Target, an excisionase family DNA binding protein from Bacillaceae: MREQIVRRVIYHEEVLRKAIKNQDFKTAYESQLLIQELQTILNQYKEEINLKEIVNEYYYSTKQVAKKLNKSHATIVRSVQNGKLKGVRVGRDYFFLKKYIDEMASKK

Starting nanobody, numbered sequentially along the chain: EVQLVESGGGLVQAGGSLRLSCAASGSISNFLLMGWYRQAPGKQRVVVASIFSDGGILYSNSVKGRFTISRDNAKNTVYLQMNSLKPEDTAVYYCWLYQNIFNNYWGQGTQVTVSS

Computed backbone of the complex, before any changes:
């Protein structure tokens, strides 16, 4: 159940990102409502989220992004720190949504 | 980690105005959305106004035309200007900042009480 809720949050987060980019604010609002509701349910669990499953399925590590974008590890870290690259901090490490990186890497 | 602190609540007569502030302890320039929510006694917490990363804004029908959300990224603050207040606007008002599934935060709330 918790894993399914996590997948739904990530799905609607992607819908939200696309809706904002396309200025589809009705869809963005609907996605916000779903994310907030699902996040409330997640926050009621006392157990730690299984970060290994989430990381492996939905996120690249800094090392993987460096390889994907043909850049150094240090360059990726600097890019996230200066706001050029969107990453999430989980503990001491940075992780990057695969869909975001794959879209970036596929553009010419 | 970001902390959010709401302020500006209080007691006001119907027809009056209040301005709420939500001050963040860190940068808010990397959020996906920020929203103002309210929770009336015995009811669920519901959204009243939202601002998205590109500057898009939406209001619930109950507050449209009366409330205005805005942000000041330099001050890491989001505001809610509340005009033409009604007794049914009485609630604890919370701000919510959402960056991603791992980094999303609620403030502790500020009470707004509108007397007739």
């Amino acid at each position: 159940m918790r894993e399914q809720i996590v997948r739904r949050v990530i799905y609607h987060e992607e819908v939200l990102r696309k809706a904002i980019k396309n200025q589809d604010f009705k869809t963005a609002y609907e996605s916000q409502l779903l994310i907030q509701e699902l996040q409330t349910i997640l926050n009621q669990y006392k157990e730690e989220i299984n970060l290994k499953e989430i990381v492996n399925e939905y996120y690249y590590s800094t090392k993987q992004v460096a390889k994907k974008l043909n850049k150094s590890h240090a360059t990726i870290v600097r890019s996230v720190q200066n706001g050029k690259l969107k990453g999430v901090r989980v503990g001491r490490d940075y992780f990057f949504l695969k869909k975001y990186i794959d879209e970036m890497a596929s553009k010419k | 980690e970001v902390q959010l602190v709401e302020s500006g609540g209080g007691l006001v007569q119907a027809g009056g105005s209040l301005r709420l502030s939500c001050a963040a302890s860190g940068s808010i320039s990397n959020f996906l959305l920020m929203g103002w929510y309210r929770q009336a006694p015995g009811k669920q917490r519901v959204v009243v106004a939202s601002i998205f990363s590109d500057g898009g804004i939406l209001y619930s029908n109950s507050v449209k035309g009366r409330f205005t959300i805005s942000r000041d990224n330099a001050k890491n603050t989001v505001y809610l200007q509340m005009n033409s207040l009604k007794p049914e606007d009485t609630a604890v008002y919370y701000c919510w900042l959402y960056q991603n599934i791992f980094n999303n935060y609620w403030g502790q709330g500020t009470q707004v009480t509108v007397s007739s």

All structures and binding outcomes here are computed predictions, with no affinity measurements behind them.

## Mutant 1

What does L33F/I101V do to the starting nanobody? Its Leu33 (CDR1) touches target Gln32, while Ile101 (CDR3) meets Val6, Val9 and Leu42 and hydrogen-bonds through its backbone to Glu13 and Gln39.

Prediction: The mutant is more likely to bind and becomes the template for further substitutions. Phe33 also reaches target Leu16 and Ile35, plausibly covering more nonpolar surface. Val101 trades Leu42 for Ile10 and loses the Gln39 bond. Neither substitution can be credited separately.

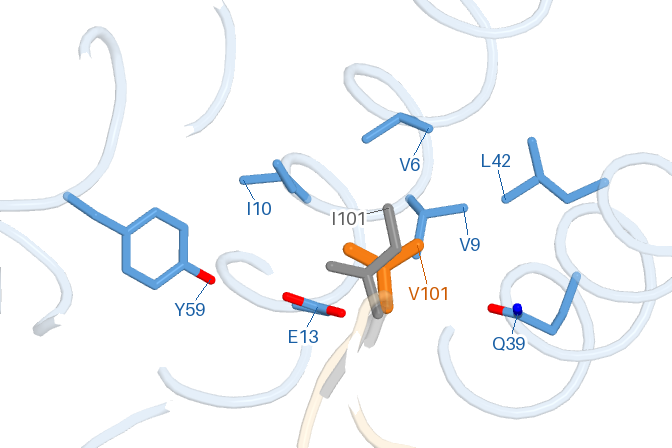
I101V near target Val6, Val9, Ile10 and Glu13, with the old side chain gray, the new one orange and target residues blue. Each close-up shows one of several predicted models, with close polar atoms joined by dashes; only those that persist from model to model count as bonds in the text.

## Mutant 2

How does L32V/F33M/L58I compare? In the template, Leu32 (CDR1) touches target Glu13, Leu16 and Arg17; Phe33 meets Leu16, Gln32 and Ile35; and Leu58 (CDR2) meets Phe25 and Tyr29.

Prediction: By the model, binding is less likely, so the template stays. Met33 and Ile58 keep the same partners, but Val32 retains only target Leu16, perhaps for lack of reach. Binder Trp96 also loses Ile35 and Gln39.

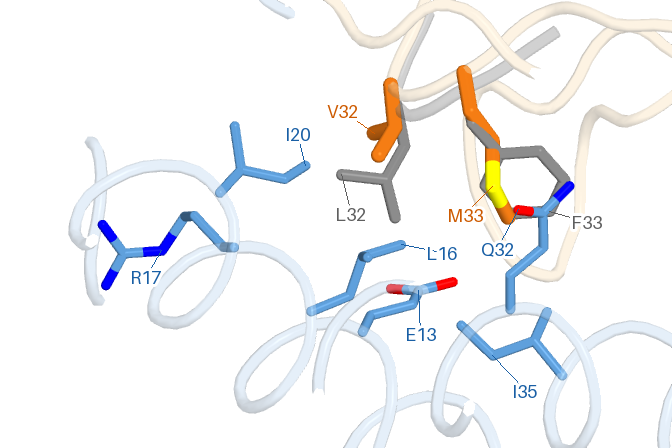
F33M/L32V beside target Glu13, Leu16, Arg17, Gln32 and Ile35.

## Mutant 3

What follows from F52L/L58G/F102S? Binder Phe52 (CDR2) covers target Leu16, Ile20, Phe25 and Ala28; Leu58 lies against Phe25 and Tyr29; and Phe102 (CDR3) meets Val6, Leu51, Tyr59 and Val90.

Prediction: This mutant is far less likely to bind, and the model cannot place it reliably. Shrinking these side chains probably strips hydrophobic contact from both ends of the interface.

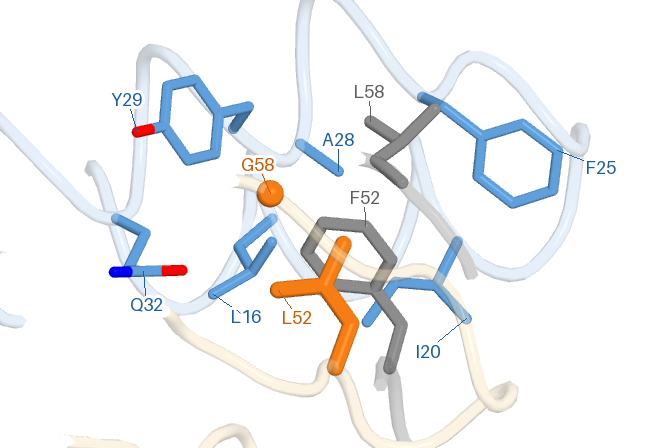
F52L/L58G with target Leu16, Ile20, Phe25 and Tyr29.

## Mutant 4

What about L58V/V101S/F102Y? Binder Leu58 touches target Phe25 and Tyr29, Val101 sits against Val6, Val9 and Ile10, and Phe102 occupies the neighboring patch around Leu51.

Prediction: The modelled chance of binding falls steeply, and no dependable complex emerges. Ser101 and Tyr102 bring hydroxyls to largely nonpolar sites, a possible cost alongside the shorter Val58.

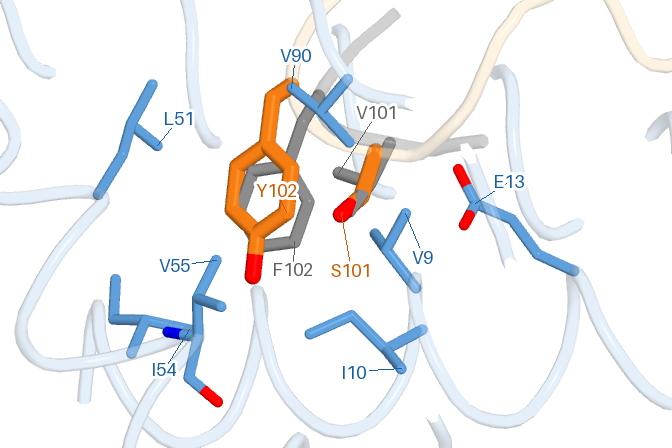
F102Y/V101S among target Val9, Ile10, Leu51 and Val90.

## Mutant 5

Does D54N/G56S in CDR2 matter? Binder Asp54 contacts target Ile20, and Gly56 grazes Phe25.

Prediction: Binding is about equally likely, and the template is kept. Asn54 still meets target Ile20 and Ser56 rests against Phe25, apparently with little net effect.

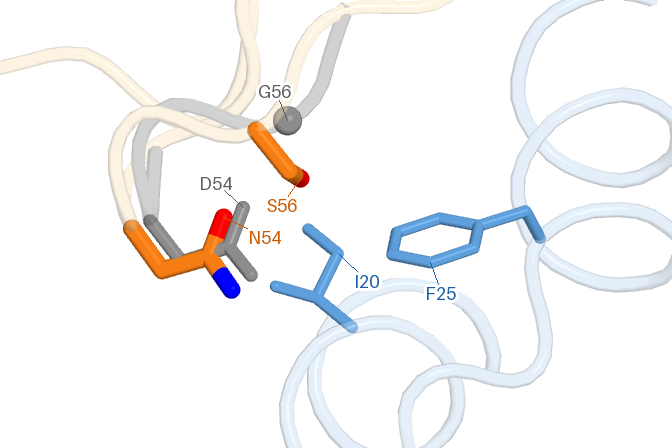
D54N/G56S next to target Ile20 and Phe25.

## Mutant 6

How does N30T/L32E/D54I fare? Binder Asn30 (CDR1) touches target Lys86 and hydrogen-bonds to the Gly87 backbone, Leu32 meets Glu13, Leu16 and Arg17, and Asp54 meets Ile20.

Prediction: The model rates it less likely to bind. Ile54 adds target Gln23 and Phe25, but Thr30 disengages and Glu32 trades leucine's partners for Ile20. A carboxylate may be a poor substitute beside nonpolar Leu16 and acidic Glu13.

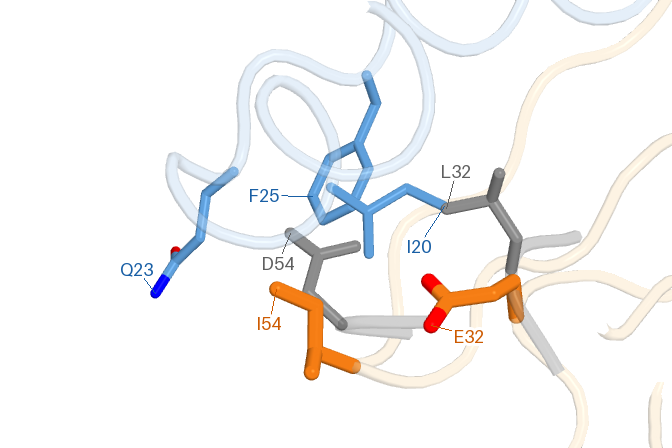
D54I/L32E near target Ile20, Gln23 and Phe25, with the old binder laid onto the new pose.

## Mutant 7

What happens with N30L/L32P/S53R? Binder Asn30 engages target Lys86 and Gly87, Leu32 leans on the helix bearing Leu16, and Ser53 (CDR2) skims Ile20.

Prediction: Binding becomes much less likely in the model. Leu30 has no lasting contact, Pro32 only brushes target Leu16 and Ile20, and Arg53 lands near Lys86. Lost packing and repulsion between positive charges may both contribute.

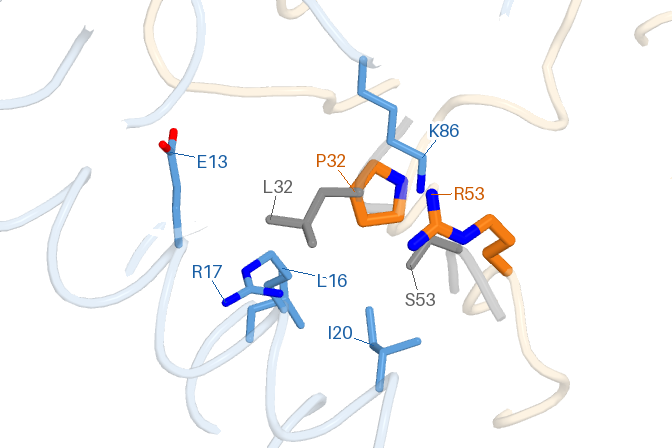
L32P/S53R with target Leu16, Arg17, Ile20 and Lys86.

## Mutant 8

And N30L/L32H/V101Y? Here binder Asn30 starts beside target Lys86 and Gly87, Leu32 beside Glu13, Leu16 and Arg17, and Val101 beside Val6, Val9 and Ile10.

Prediction: It is far less likely to bind than the template. Neither Leu30 nor His32 stays in contact. Tyr101 exchanges target Ile10 for Leu51, while binder Phe102 loses Val6, suggesting that the added ring crowds its neighbor.

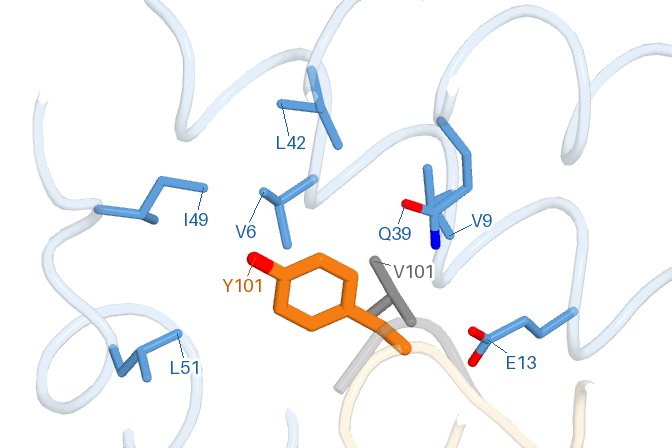
V101Y near target Val6, Val9, Glu13 and Leu51.

## Mutant 9

What comes of V101I/N103L in CDR3? Binder Val101 touches target Val6, Val9 and Ile10, and Asn103 hydrogen-bonds to the Arg89 backbone.

Prediction: The modelled likelihood of binding drops. Ile101 keeps target Val9 and its backbone bond to Glu13 but loses Val6 and Ile10. Leu103 cannot supply asparagine's side-chain hydrogen bond, so either substitution could be responsible.

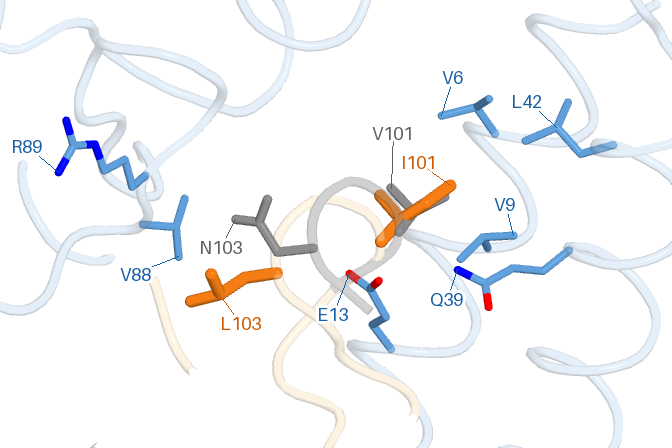
V101I/N103L with target Val6, Val9, Glu13 and Arg89.

## Mutant 10

How does F52Y/Q99R/N100D compare? Binder Phe52 covers target Leu16, Ile20, Phe25 and Ala28, while in CDR3 Gln99 grazes Arg17 and Asn100 touches Val88.

Prediction: More likely to bind by the model, this mutant becomes the template. Tyr52 gives up target Leu16 but hydrogen-bonds to Gln32, Arg99 has no persistent partner, and Asp100 keeps Val88. The new bond is a plausible explanation, though F52Y is not tested alone.

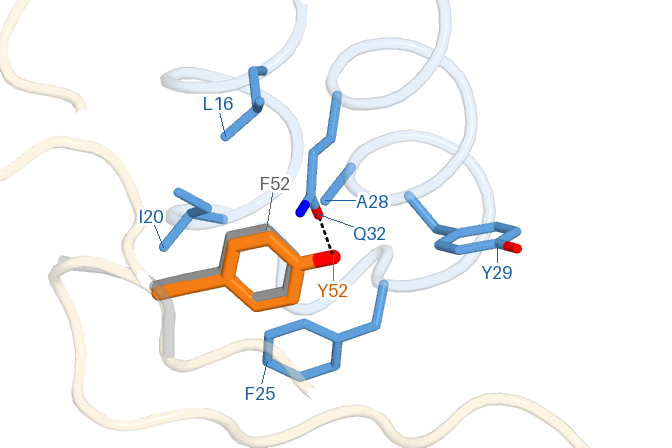
F52Y among target Ile20, Phe25, Ala28 and Gln32.

## Mutant 11

What does F33H/S53I/D100R do? Binder Phe33 meets target Leu16, Gln32 and Ile35, Ser53 skims Ile20, and Asp100 touches Val88.

Prediction: Binding is far less likely, with no trustworthy arrangement of the chains. Polar histidine may suit the Leu16 and Ile35 surface poorly, and Arg100 reverses a charge, but the cause remains uncertain.

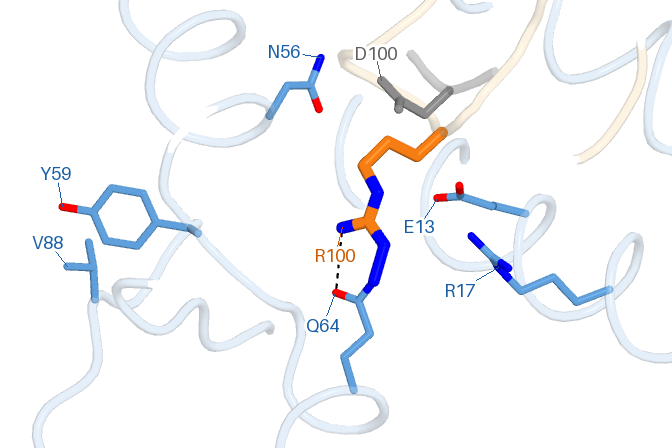
D100R with target Glu13, Arg17, Tyr59 and Val88.

## Mutant 12

What about S50F/Y52K/V101T? Binder Ser50 (CDR2) and Tyr52 hydrogen-bond to target Gln32, Tyr52 also covers Ile20, Phe25 and Ala28, and Val101 meets Val6 and Val9.

Prediction: The model finds it much less likely to bind and settles on no reliable pose. Phe50 lacks serine's hydroxyl, while Lys52 and Thr101 bring charge or polarity to nonpolar patches; any of these could hurt.

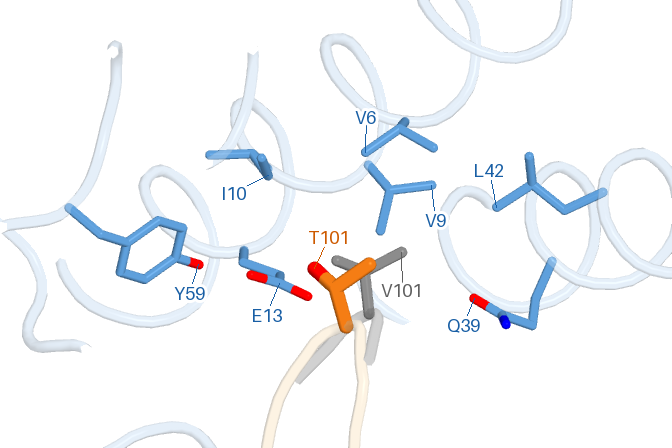
V101T near target Val6, Val9 and Glu13, with the mutant laid onto the earlier design's pose.

## Mutant 13

How does F33A/Y98V/F102Y fare? Binder Phe33 touches target Leu16, Gln32 and Ile35; Tyr98 (CDR3) meets Ile35 and hydrogen-bonds to Glu13; and Phe102 meets Val6, Leu51, Tyr59 and Val90.

Prediction: Its modelled prospects of binding fall sharply, and its placement is uncertain. Removing the rings at binder positions 33 and 98 probably uncovers target Ile35, and valine cannot replace tyrosine's hydrogen bond.

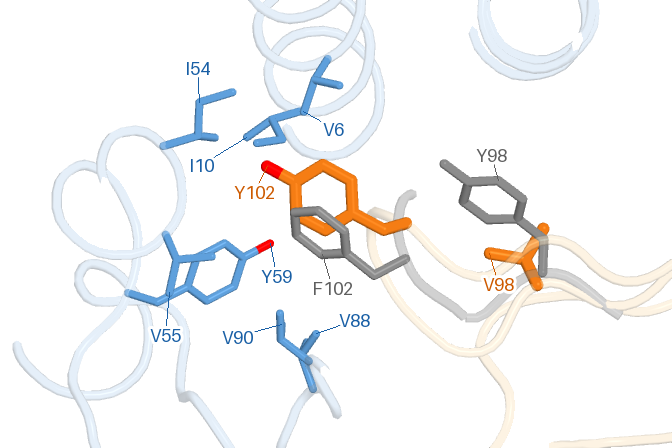
F102Y/Y98V with target Val6, Tyr59 and Val90, the mutant being laid onto the earlier design's pose.

## Mutant 14

What results from N30R/Y98V/F102Y? Binder Asn30 now only brushes target Lys86, Tyr98 engages Glu13 and Ile35, and Phe102 occupies the Leu51 patch.

Prediction: This mutant is also far less likely to bind, again without a credible complex. Binder Phe33 is intact, which casts suspicion on the shared Y98V/F102Y, although Arg30 could also repel target Lys86.

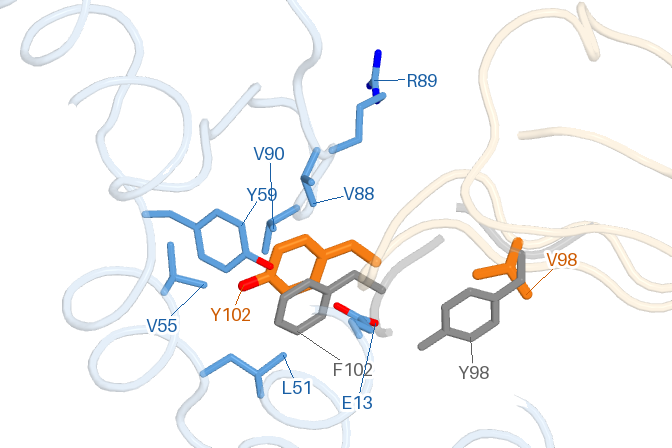
F102Y/Y98V near target Glu13, Leu51, Tyr59 and Val90, with the mutant laid onto the earlier design's pose.

## Mutant 15

What does M34I/D54N/G56S change? Binder Met34 (CDR1) has no regular target contact, Asp54 touches target Ile20 and Phe25, and Gly56 grazes Phe25.

Prediction: Binding is more likely by the model, making this the template. Asn54 retains target Ile20, Ser56 meets Phe25, and binder Trp96 regains Ile35, while Ile34 stays off the target. D54N/G56S was neutral in mutant 5, so Ile34 may help indirectly, but the template has changed since then.

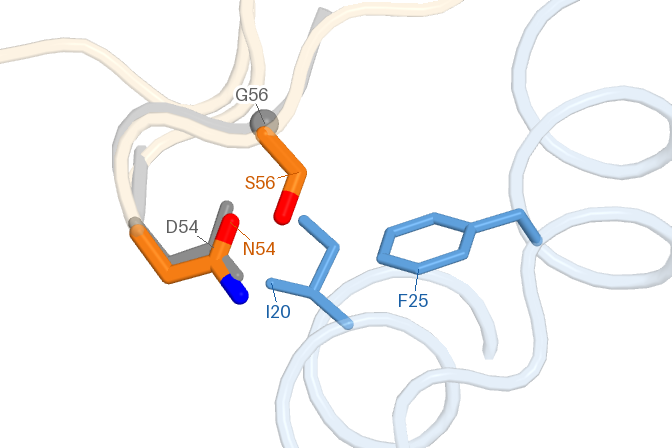
D54N/G56S beside target Ile20 and Phe25.

## Mutant 16

How does N30D/N54W/S56R compare? Binder Asn30 no longer holds a target contact, Asn54 touches target Ile20, and Ser56 touches Phe25.

Prediction: The mutant is less likely to bind. Trp54 and Arg56 keep the same partners despite their bulk, and Asp30 finds none. Binder Val101 loses a backbone bond to target Gln39 present in the template, but the contacts offer no clear explanation.

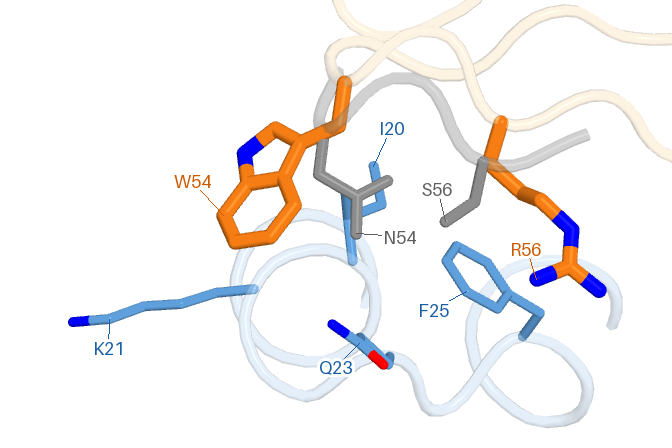
N54W/S56R near target Ile20, Lys21, Gln23 and Phe25.

## Mutant 17

What happens with L32P/S50T/F102Y? Binder Leu32 meets target Glu13, Leu16 and Arg17, Ser50 hydrogen-bonds to Gln32, and Phe102 meets Val6, Leu51, Tyr59 and Val90.

Prediction: By the model, binding is much less likely. Thr50 preserves the bond, but Pro32 makes only glancing contacts and Tyr102 merely skims target Val6. Weakened hydrophobic packing at both sites is the likely reason.

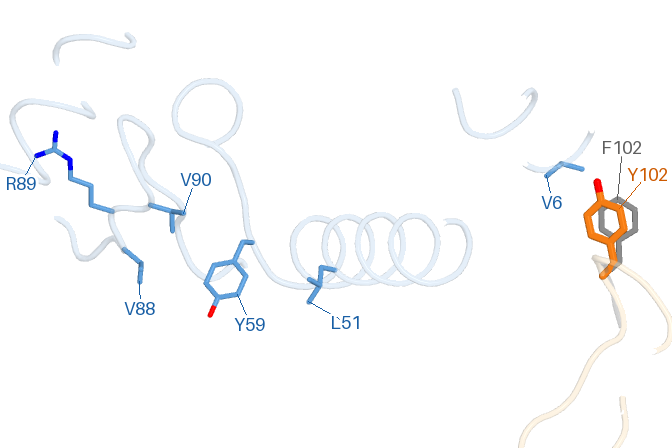
F102Y with target Val6, Leu51, Tyr59 and Val90.

## Mutant 18

What does Y52L/R99S/F102L do? Binder Tyr52 covers target Ile20, Phe25 and Ala28 and bonds to Gln32, Arg99 grazes Arg17, and Phe102 spans Val6, Leu51, Tyr59 and Val90.

Prediction: It is less likely to bind, so the template stands. Leu52 loses target Ala28 and the Gln32 bond, Leu102 meets only Tyr59 and Val88, and Ser99 brushes Arg17 and Lys86. Leucine seems to fill these sites less fully than the rings do.

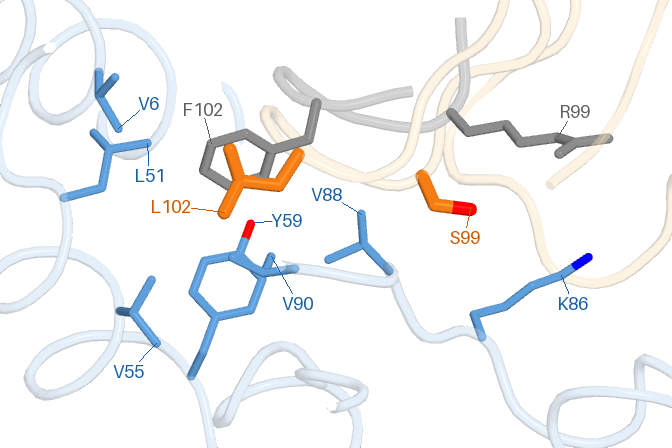
F102L/R99S near target Leu51, Tyr59, Lys86, Val88 and Val90.

## What the predictions favor

Mutant 15 is the best overall, predicted to be far more likely to bind than the starting nanobody and to form a confidently modelled interface. It carries L33F/M34I/F52Y/D54N/G56S/Q99R/N100D/I101V.

Final sequence: EVQLVESGGGLVQAGGSLRLSCAASGSISNFLFIGWYRQAPGKQRVVVASIYSNGSILYSNSVKGRFTISRDNAKNTVYLQMNSLKPEDTAVYYCWLYRDVFNNYWGQGTQVTVSS

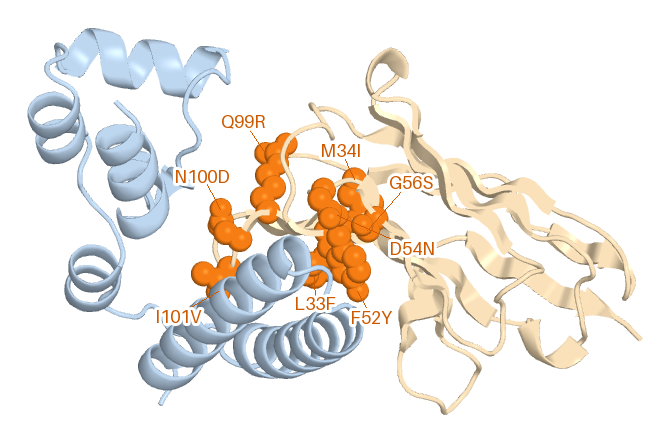
The final complex, with the target pale blue, the binder pale orange and side chains that differ from the start as orange spheres.

Along the target's helices, the predictions favor hydrophobic cover: binder Leu32 and Phe33 over target Leu16, Tyr52 over Ile20 and Phe25, Leu58 against Tyr29, and Trp96 against Ile35. In CDR3 they favor compact, nonpolar Val101 beside target Val6, Val9 and Ile10, and aromatic Phe102 among Leu51, Tyr59 and Val90.

Polar groups are favored where they have partners. Binder Tyr37, Ser50 and Tyr52 hydrogen-bond to target Gln32, while Tyr98 and the Val101 backbone bond to Glu13. Small polar residues suffice at binder positions 54 and 56.

The predictions argue against replacing binder Leu32, shrinking the rings at 33, 52, 98 and 102, adding hydroxyls at 101 or 102, and placing positive charge close to target Lys86. Because every mutant combines substitutions, these preferences are inferred from patterns rather than isolated effects.